The binder covers a mostly helical surface on a stress-response A/B barrel domain-containing protein from Gammaproteobacteria. Short loops adjoin the helices, and charged side chains mingle with hydrophobic ones.

Target sequence: MIRHFVFVKFKDSLSDADVAEMVRLFARMADEIDEVAAFEYGPNNSTEGLTKGLEHCFNLTFATVADRDAYLPHPKHEAFKDVFVPTIADVMVFDYEVAE

The starting binder is an antibody Fv: VH: QVQLVQSGAEVKKPGSSVKVSCKASGGSFYVVTISWVRQAPGQGLEYLGWIIVLARVTKYNEKFKGRVTITADKSTSTAYMELSSLRSEDTAVYYCARKDVPKDGDYEGKYYWGQGTMVTVSS VL: DVVMTQSPLSLPVTLGQPASISCRSSQSIVNRDGFTKLYWFQQRPGQSPRRLIYKVSNRDSGVPDRFSGSGSGTDFTLKISRVEAEDVGVYYCMQSLNGKYTFGQGTKLEIK

This is the structural model for those sequences.
């Protein structure tokens, strides 16, 4: 089982409503891709001041490495990125395998 | 059915500005990309820039450095392209084009073109 | 910037015969995820362009199956298996890597 984390700073031009729509669009893309087992999103609520400006977290779960590897080049994922990537100022991606 | 209807032809003097509108009907005018492309008489297609309507995020062809401004108004479903400091070589047909994000299981987003707007720059 | 070069620029074809249009990019147009951002457009006389092919080889909705796209790396081809009168017009390749769009010069297809 693979956890795929995407930490995002959106460009300052996006309103809170615009961010909410990007979250909905991300969730829809994840739902339409069979290889994605689960999707979760949350804004930062840590008070420690250590986010490095990455205030939004998207988390996808894949049952296998093969599912994650099929998701990355998936046409629906690519089409989503055409709209999503231009809206972000910075991003960090972190994947790990869940220990049993 | 999505349709894009552009504003009418314009005749401009050098040094002036032009603002071309592109009104969308049918479908949602929110999670879409509007691109602007021009075609000088007898010439090929040339990209000007695009806007993601949702967040008003733009990207411009650096050739036009500061002369092109692209905007969108969600409440009227209309995109605009303004070209300033007009020159005779800016005489062209200006097209808007719309790319939707895929939905309902579609593999690729739909792509639509406006009818074009002739802009003539002459003294 | 990526330069797109089409060949030939003028293509007279006998009705019912095949046509082939080449497009070459000045550098790779494959993104980080392995997608080739190559598209084909048709512009009939007096009309707006329309998309024919997306991502190298995928026909857009309503495009006849006599149109096909192929290629890899920097070399791409649009083929028409049997040219019909309605195919007259100018054909453009376009790349969209990193959100920067550049067009080829266009290939004018005519019936001879």
């Amino acid at each position: 089982m693979i956890r795929h984390f995407v930490f995002v700073k959106f460009k300052d031009s996006l309103s809170d409503a615009d961010v909410a729509e990007m979250v909905r669009l991300f969730a829809r893309m994840a739902d339409e891709i069979d290889e994605v087992a689960a999707f979760e999103y949350g804004p930062n609520n840590s008070t420690e001041g250590l986010t490095k400006g990455l205030e939004h977290c998207f988390n996808l779960t894949f049952a296998t490495v093969a599912d994650r590897d099929a998701y990355l080049p998936h046409p629906k994922h690519e089409a989503f990125k055409d709209v999503f990537v231009p809206t972000i100022a910075d991003v960090m991606v972190f994947d790990y395998e869940v220990a049993e | 059915q999505v349709q894009l209807v552009q504003s009418g032809a314009e005749v401009k003097k050098p040094g002036s500005s032009v603002k071309v509108s592109c009104k969308a009907s049918g479908g949602s005018f929110y999670v879409v990309t509007i691109s602007w492309v021009r075609q000088a008489p007898g010439q090929g297609l040339e990209y000007l820039g695009w806007i993601i309507v949702l967040a008003r995020v733009t990207k411009y062809n650096e050739k036009f450095k500061g002369r092109v401004t692209i905007t969108a108004d969600k409440s009227t479903s209309t995109a605009y392209m303004e070209l300033s400091s007009l020159r005779s070589e800016d005489t062209a047909v200006y097209y808007c084009a719309r790319k939707d994000v895929p939905k309902d299981g579609d593999y690729e987003g739909k792509y639509y073109w406006g009818q074009g707007t002739m802009v003539t720059v002459s003294s | 910037d990526v330069v797109m070069t089409q060949s030939p620029l003028s293509l007279p074809v006998t009705l019912g015969q095949p046509a082939s249009i080449s497009c070459r990019s000045s550098q790779s147009i494959v993104n980080r995820d392995g997608f080739t951002k190559l598209y084909w457009f048709q512009q009939r006389p007096g009309q707006s362009p329309r998309r024919l092919i997306y991502k190298v080889s995928n026909r857009d909705s309503g495009v006849p199956d006599r149109f096909s796209g192929s290629g890899s790396g920097t070399d791409f081809t649009l083929k028409i298996s049997r040219v019909e009168a309605e195919d007259v017009g100018v054909y453009y390749c376009m790349q969209s890597l990193n959100g920067k769009y550049t067009f080829g010069q266009g290939t004018k297809l005519e019936i001879k």

Binder residues carry H: for the heavy chain or L: for the light chain, and target residues have no prefix. Numbering is sequential along each chain. All structures and binding outcomes here are computed predictions, not measurements.

## Step 1: Alanine to glycine

What does H:A55G, in CDR-H2, do to the starting design?

Prediction: The modelled interaction gets much stronger. The start has no reliable placement on the target, but this variant settles, with backbone hydrogen bonds from H:Gly55 to Ser13 and Asp18. Removing the methyl group may let the loop approach more closely or bend more freely. This becomes the best design so far.

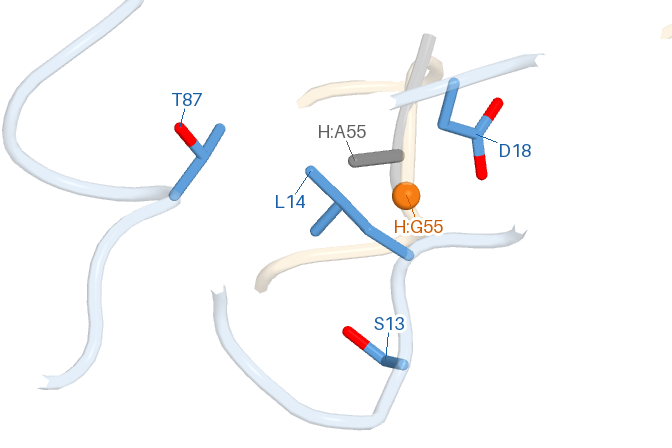
H:A55G near Ser13, Leu14, Asp18 and Thr87, with the old side chain gray, the new residue orange and target residues blue. Dashes in these pictures mark polar contacts in a single prediction; the text counts only contacts that most of the models share.

## Step 2: Histidine and tyrosine

How does H:G55H + L:K37Y compare with that design?

Prediction: Binding is far less likely, by the model, and no dependable pose remains. The pair replaces the glycine and removes the charge behind L:Lys37's salt bridges to Glu78 and Asp82. Either could be responsible, and neither is kept.

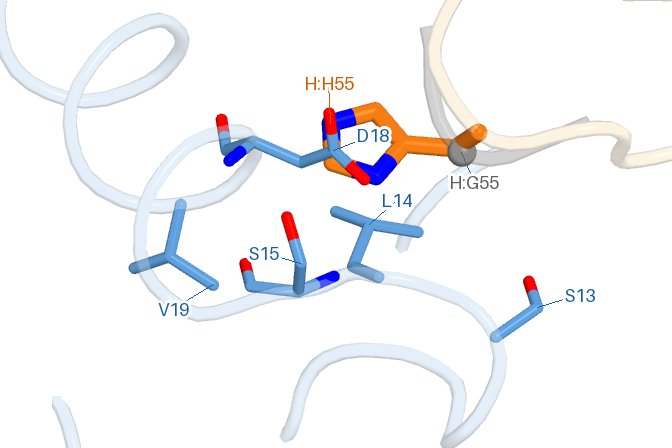
H:G55H laid onto the earlier pose, near Ser13, Leu14 and Asp18.

## Step 3: Two heavy-chain rings

What happens with H:L54H + H:P102Y?

Prediction: The modelled interface deteriorates sharply. H:Leu54 normally nestles against Leu14, Asp18, Glu21 and Met22, while H:Pro102, in CDR-H3, touches Ala79 and hydrogen-bonds through its backbone to Arg28. The aromatic rings may fit poorly, but the variant's placement is too uncertain to tell. Both are dropped.

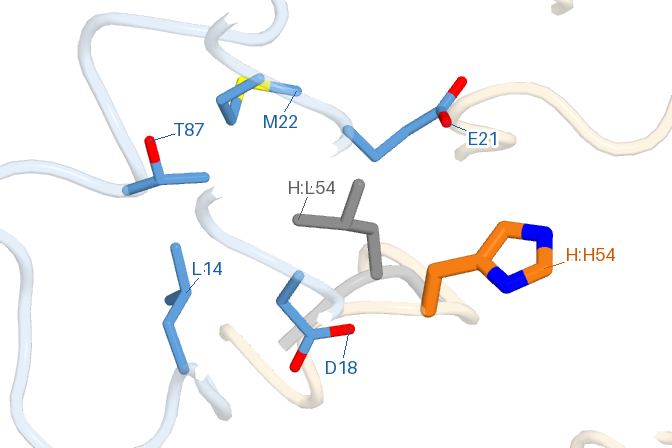
H:L54H overlaid on the earlier pose, beside Leu14, Asp18, Glu21 and Met22.

## Step 4: Aspartate and methionine

And H:L54D + L:N31M?

Prediction: The pair is expected to destabilize the complex greatly, and is set aside without a clear pose. H:Asp54 would put negative charge near Asp18 and Glu21, while methionine cannot reproduce the hydrogen bond from L:Asn31, in CDR-L1, to Glu78. Both are plausible costs.

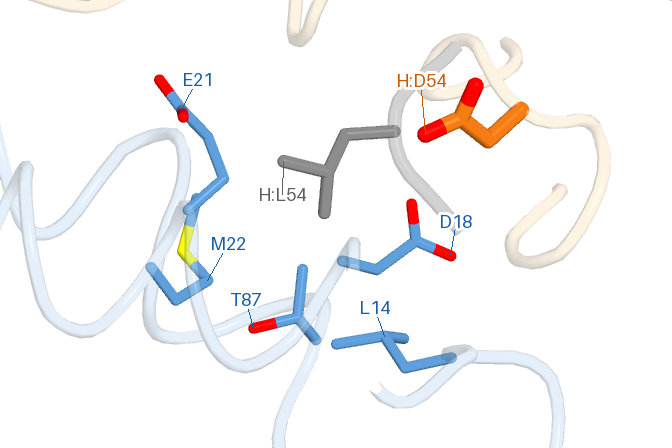
H:L54D placed on the earlier pose, beside Leu14, Asp18, Glu21 and Met22.

## Step 5: Replacing two glycines

What comes of H:G55H + H:G105L?

Prediction: The modelled interaction gets much weaker, so both glycines stay. H:Gly105 only grazes Lys76, whereas H:Gly55 bonds to Ser13 and Asp18. As in step 2, the binder finds no settled position, which casts suspicion on the shared histidine without isolating it.

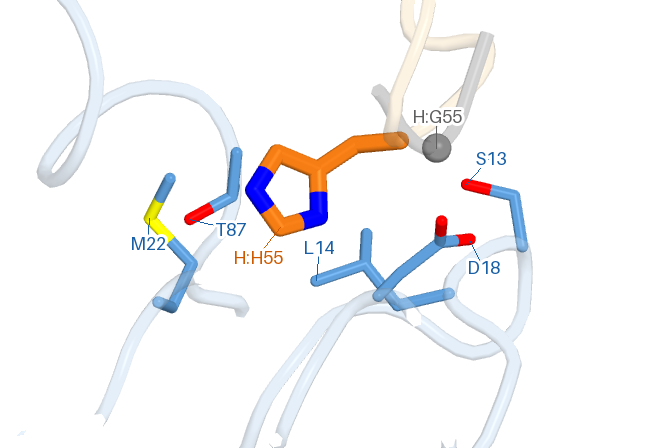
H:G55H superimposed on the earlier pose, near Ser13, Asp18 and Met22.

## Step 6: Arginine and phenylalanine

How does H:L54R + H:Y107F fare?

Prediction: By the model, this variant is much less likely to bind, and it is discarded. Arginine might complement Asp18 and Glu21, but probably suits Leu14 and Met22 less well than leucine does. H:Tyr107, which rests on Pro75 and Lys76, also loses its hydroxyl. With no trustworthy pose, the cause stays open.

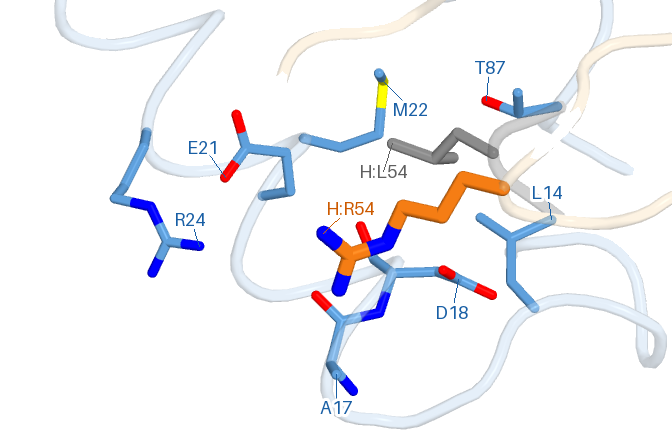
H:L54R laid onto the earlier pose, among Leu14, Asp18, Glu21 and Met22.

## Step 7: Both third loops

What is the effect of H:D106E + L:G99F?

Prediction: The modelled interface improves. L:Gly99 has no lasting target contact, but L:Phe99 lies against Asp82, Val85 and Pro86. Either acid at H:106 merely brushes Lys76. The ring covering a partly hydrophobic patch is the likelier explanation, though neither substitution is tested alone. Both carry forward.

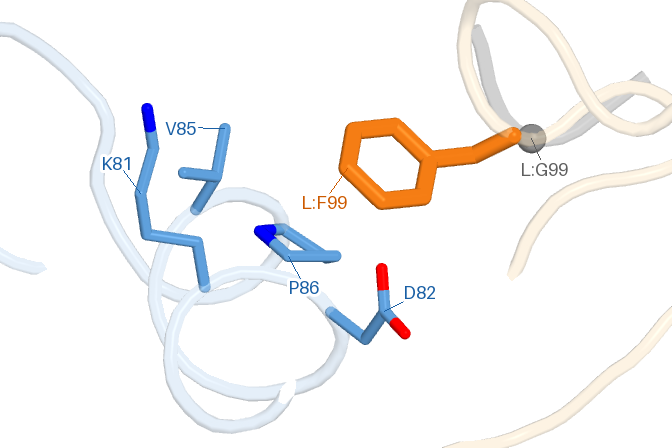
L:G99F beside Lys81, Asp82, Val85 and Pro86.

## Step 8: Lysine and histidine

Where does H:Y30K + H:L54H lead?

Prediction: It strongly destabilizes the modelled complex and is not kept. H:Tyr30, in CDR-H1, hydrogen-bonds to Asp18 and leans on Glu21, whereas lysine makes no persistent contact. H:His54 touches Met22 and bonds to the Val83 backbone, but gives up leucine's other contacts. H:Val57 also leaves Pro86 and Thr87. Gains elsewhere, including a salt bridge from H:Lys74 to Asp18, apparently cannot compensate.

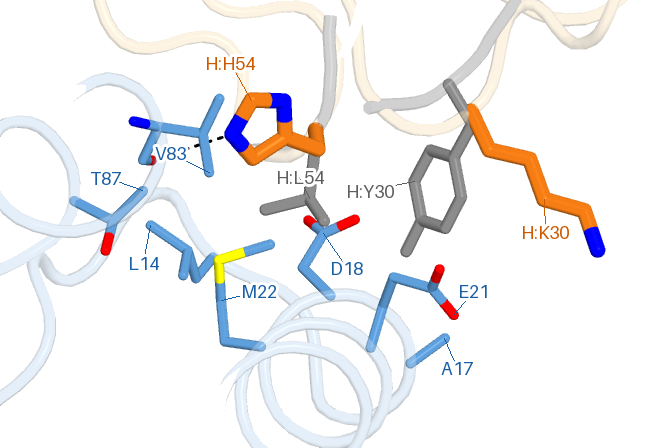
H:Y30K + H:L54H with Asp18, Glu21, Met22 and Val83.

## Step 9: Tyrosine to serine

What about H:Y30S alone?

Prediction: The modelled interaction gets weaker. Serine hydrogen-bonds to Glu21, but tyrosine's packing there and its bond to Asp18 disappear. Nearby, H:Val31 loses Leu25, H:Leu54 loses Leu14, and H:Gly55 loses its bond to Asp18. A hydroxyl seems insufficient without the ring's reach and bulk, so tyrosine stays.

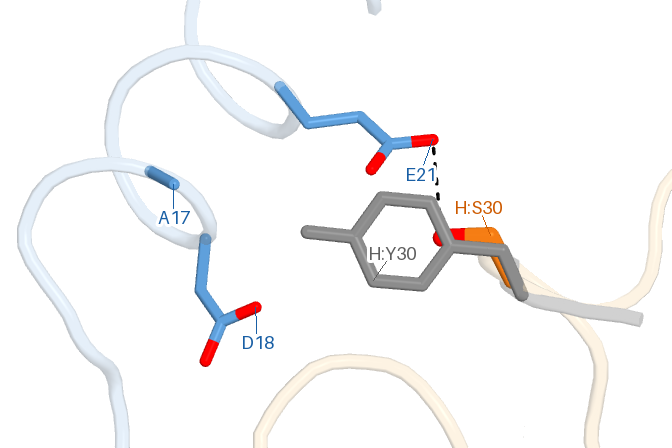
H:Y30S next to Ala17, Asp18 and Glu21.

## Step 10: An isomer and a charge reversal

How does the complex respond to H:I52L + H:D104R?

Prediction: The pair is predicted to stabilize it. H:Asp104 sits near the similarly charged Glu32, whereas arginine forms a salt bridge with Asp31 and lies against Arg28 and Glu32. The H:Gly105 backbone also gains a hydrogen bond to Glu32. Meanwhile, H:Leu52 only skims Val83 and Thr87, where isoleucine presses against Val83 and Pro86. Charge matching probably helps, although its share is not isolated. Both join the best design so far.

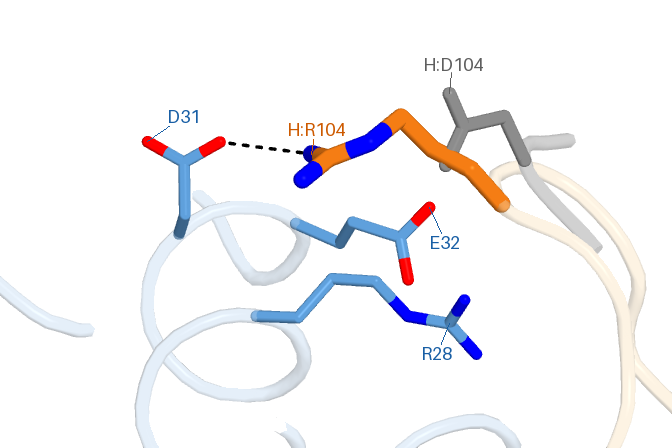
H:D104R with Arg28, Asp31 and Glu32.

## Step 11: One larger, one smaller

What follows from H:V57Y + H:P102G?

Prediction: The modelled interface deteriorates greatly, and the pair is dropped. The contacts hardly explain it: H:Tyr57 touches Lys11 and Pro86 as valine does, and H:Gly102 retains the backbone bond to Arg28. Losing proline's rigidity is one possibility.

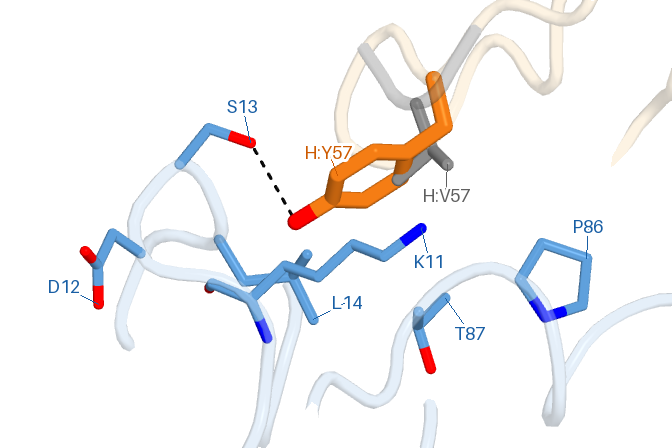
H:V57Y near Lys11, Pro86 and Thr87.

## Step 12: Threonine and proline

Does H:Y30T + H:R104P shift the balance?

Prediction: Binding becomes less likely, by the model. H:Thr30 holds neither Asp18 nor Glu21. H:Pro104 still touches Arg28 but lacks arginine's contacts with Asp31 and Glu32, and H:Gly105 loses its bond to Glu32. Both sites may contribute, and neither substitution is retained.

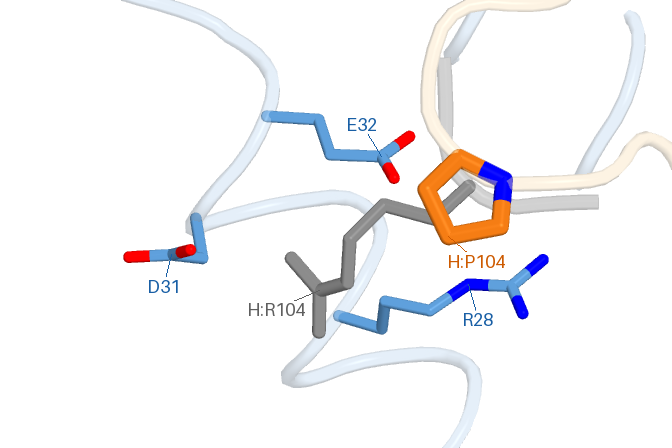
H:R104P beside Arg28, Asp31 and Glu32.

## Step 13: Glycine to leucine

What does H:G55L do by itself?

Prediction: The modelled interaction becomes far weaker. In the best design so far, the H:Gly55 backbone bonds to Ser13, but with leucine the binder cannot be placed reliably. Alanine and both histidine variants share that problem, suggesting that this turn has little room for a side chain or needs glycine's backbone angles. Glycine stays.

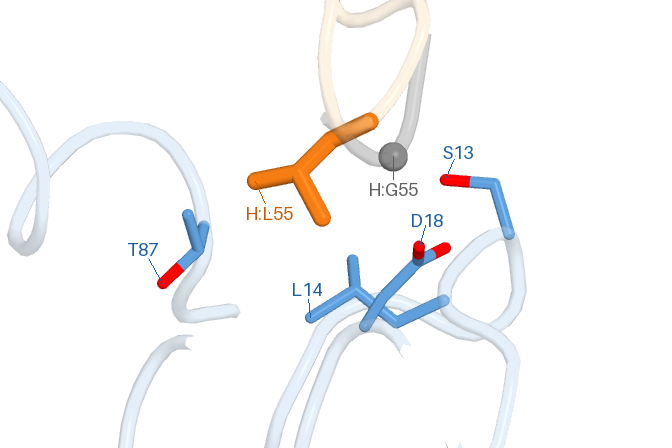
H:G55L near Ser13, Leu14, Asp18 and Thr87.

## Step 14: Proline to aspartate

How does H:P102D turn out?

Prediction: It is expected to destabilize the complex, so proline remains. Aspartate keeps the backbone bond to Arg28 and adds a salt bridge to it, but also approaches the negative Glu32. The bond from H:Gly105 to Glu32 vanishes. Repulsion or a looser loop may outweigh the new attraction.

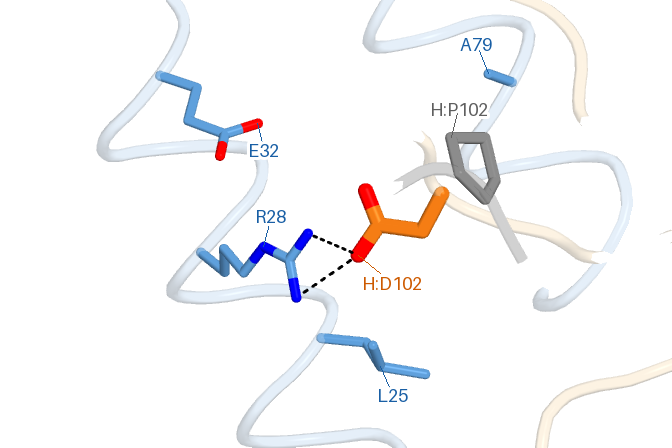
H:P102D among Leu25, Arg28, Glu32 and Ala79.

## Step 15: Phenylalanine to asparagine

What changes with L:F35N, in CDR-L1?

Prediction: The modelled interaction stays about the same. L:Phe35 lies across Pro73, His74, Pro75 and Glu78. Asparagine still touches Glu78 and hydrogen-bonds to it and to the Pro73 backbone, apparently making up for the lost packing. The best design so far keeps phenylalanine.

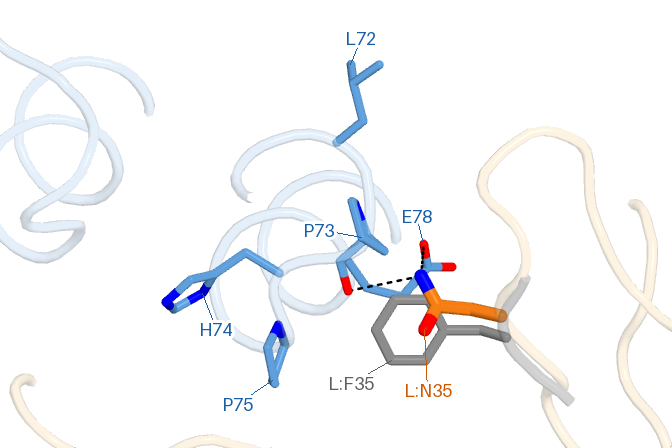
L:F35N beside Leu72, Pro73, His74, Pro75 and Glu78.

## Step 16: Replacing two aromatics

And what of H:Y111D + L:F35N?

Prediction: The computed stability is essentially unchanged, and neither substitution is adopted. L:Asn35 again trades ring packing for bonds to Pro73 and Glu78. Neither tyrosine nor aspartate at H:111, in CDR-H3, consistently reaches the target, which may explain the tolerance.

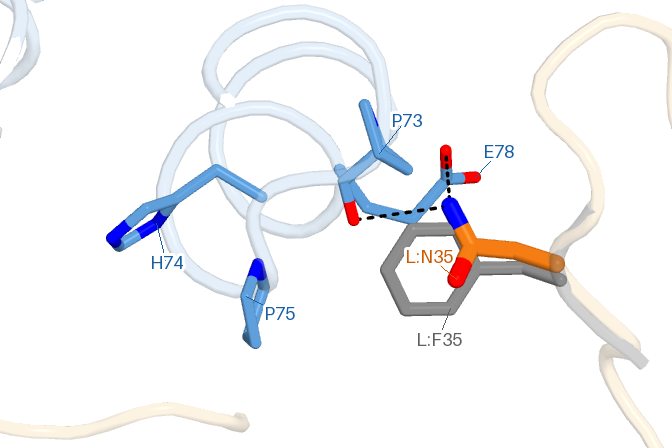
L:F35N with Pro73, His74, Pro75 and Glu78.

## What this target wants

The best design overall comes from step 10 and carries H:I52L + H:A55G + H:D104R + H:D106E + L:G99F. Its interface is confidently modelled, and its predicted binding is far better than the start's.

Final sequence: VH: QVQLVQSGAEVKKPGSSVKVSCKASGGSFYVVTISWVRQAPGQGLEYLGWILVLGRVTKYNEKFKGRVTITADKSTSTAYMELSSLRSEDTAVYYCARKDVPKRGEYEGKYYWGQGTMVTVSS VL: DVVMTQSPLSLPVTLGQPASISCRSSQSIVNRDGFTKLYWFQQRPGQSPRRLIYKVSNRDSGVPDRFSGSGSGTDFTLKISRVEAEDVGVYYCMQSLNFKYTFGQGTKLEIK

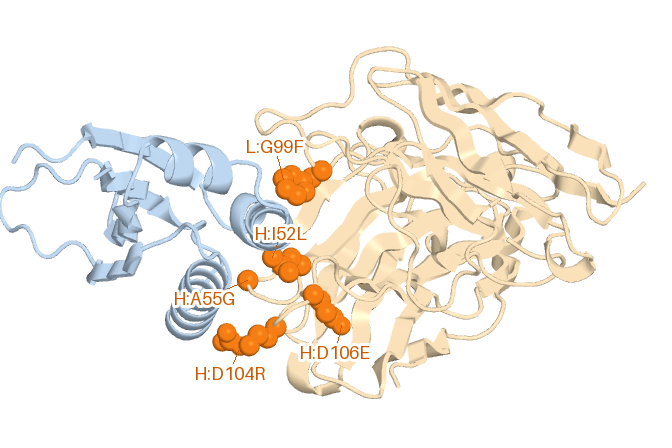
The whole final complex, with the target pale blue, the binder pale orange and side chains that differ from the start as orange spheres.

Along the target's stretch from Ser13 to Met22, the predictions most clearly favor glycine at H:55, with a long-reaching tyrosine at H:30. Hydrophobic leucine also appears preferred at H:54, although its replacements are only tested in pairs. Around Arg28, Asp31 and Glu32, they favor proline at H:102 and probably a positive side chain at H:104.

On the other side of the site, the favored design covers Val83, Val85 and Pro86 with nonpolar groups from H:Val31, H:Trp50, H:Val57, H:Val101 and L:Phe99. It meets Asp82 with H:Lys99, L:Lys55 and L:Lys37, the last also pairing with Glu78. Position L:35 accepts either phenylalanine's packing or asparagine's hydrogen bonds.

The predictions argue against adding a side chain at H:55, shortening H:Tyr30, replacing H:Pro102 or, less certainly, putting polar or charged groups at H:54. They also suggest keeping acids away from Glu32, even when a salt bridge to Arg28 is within reach.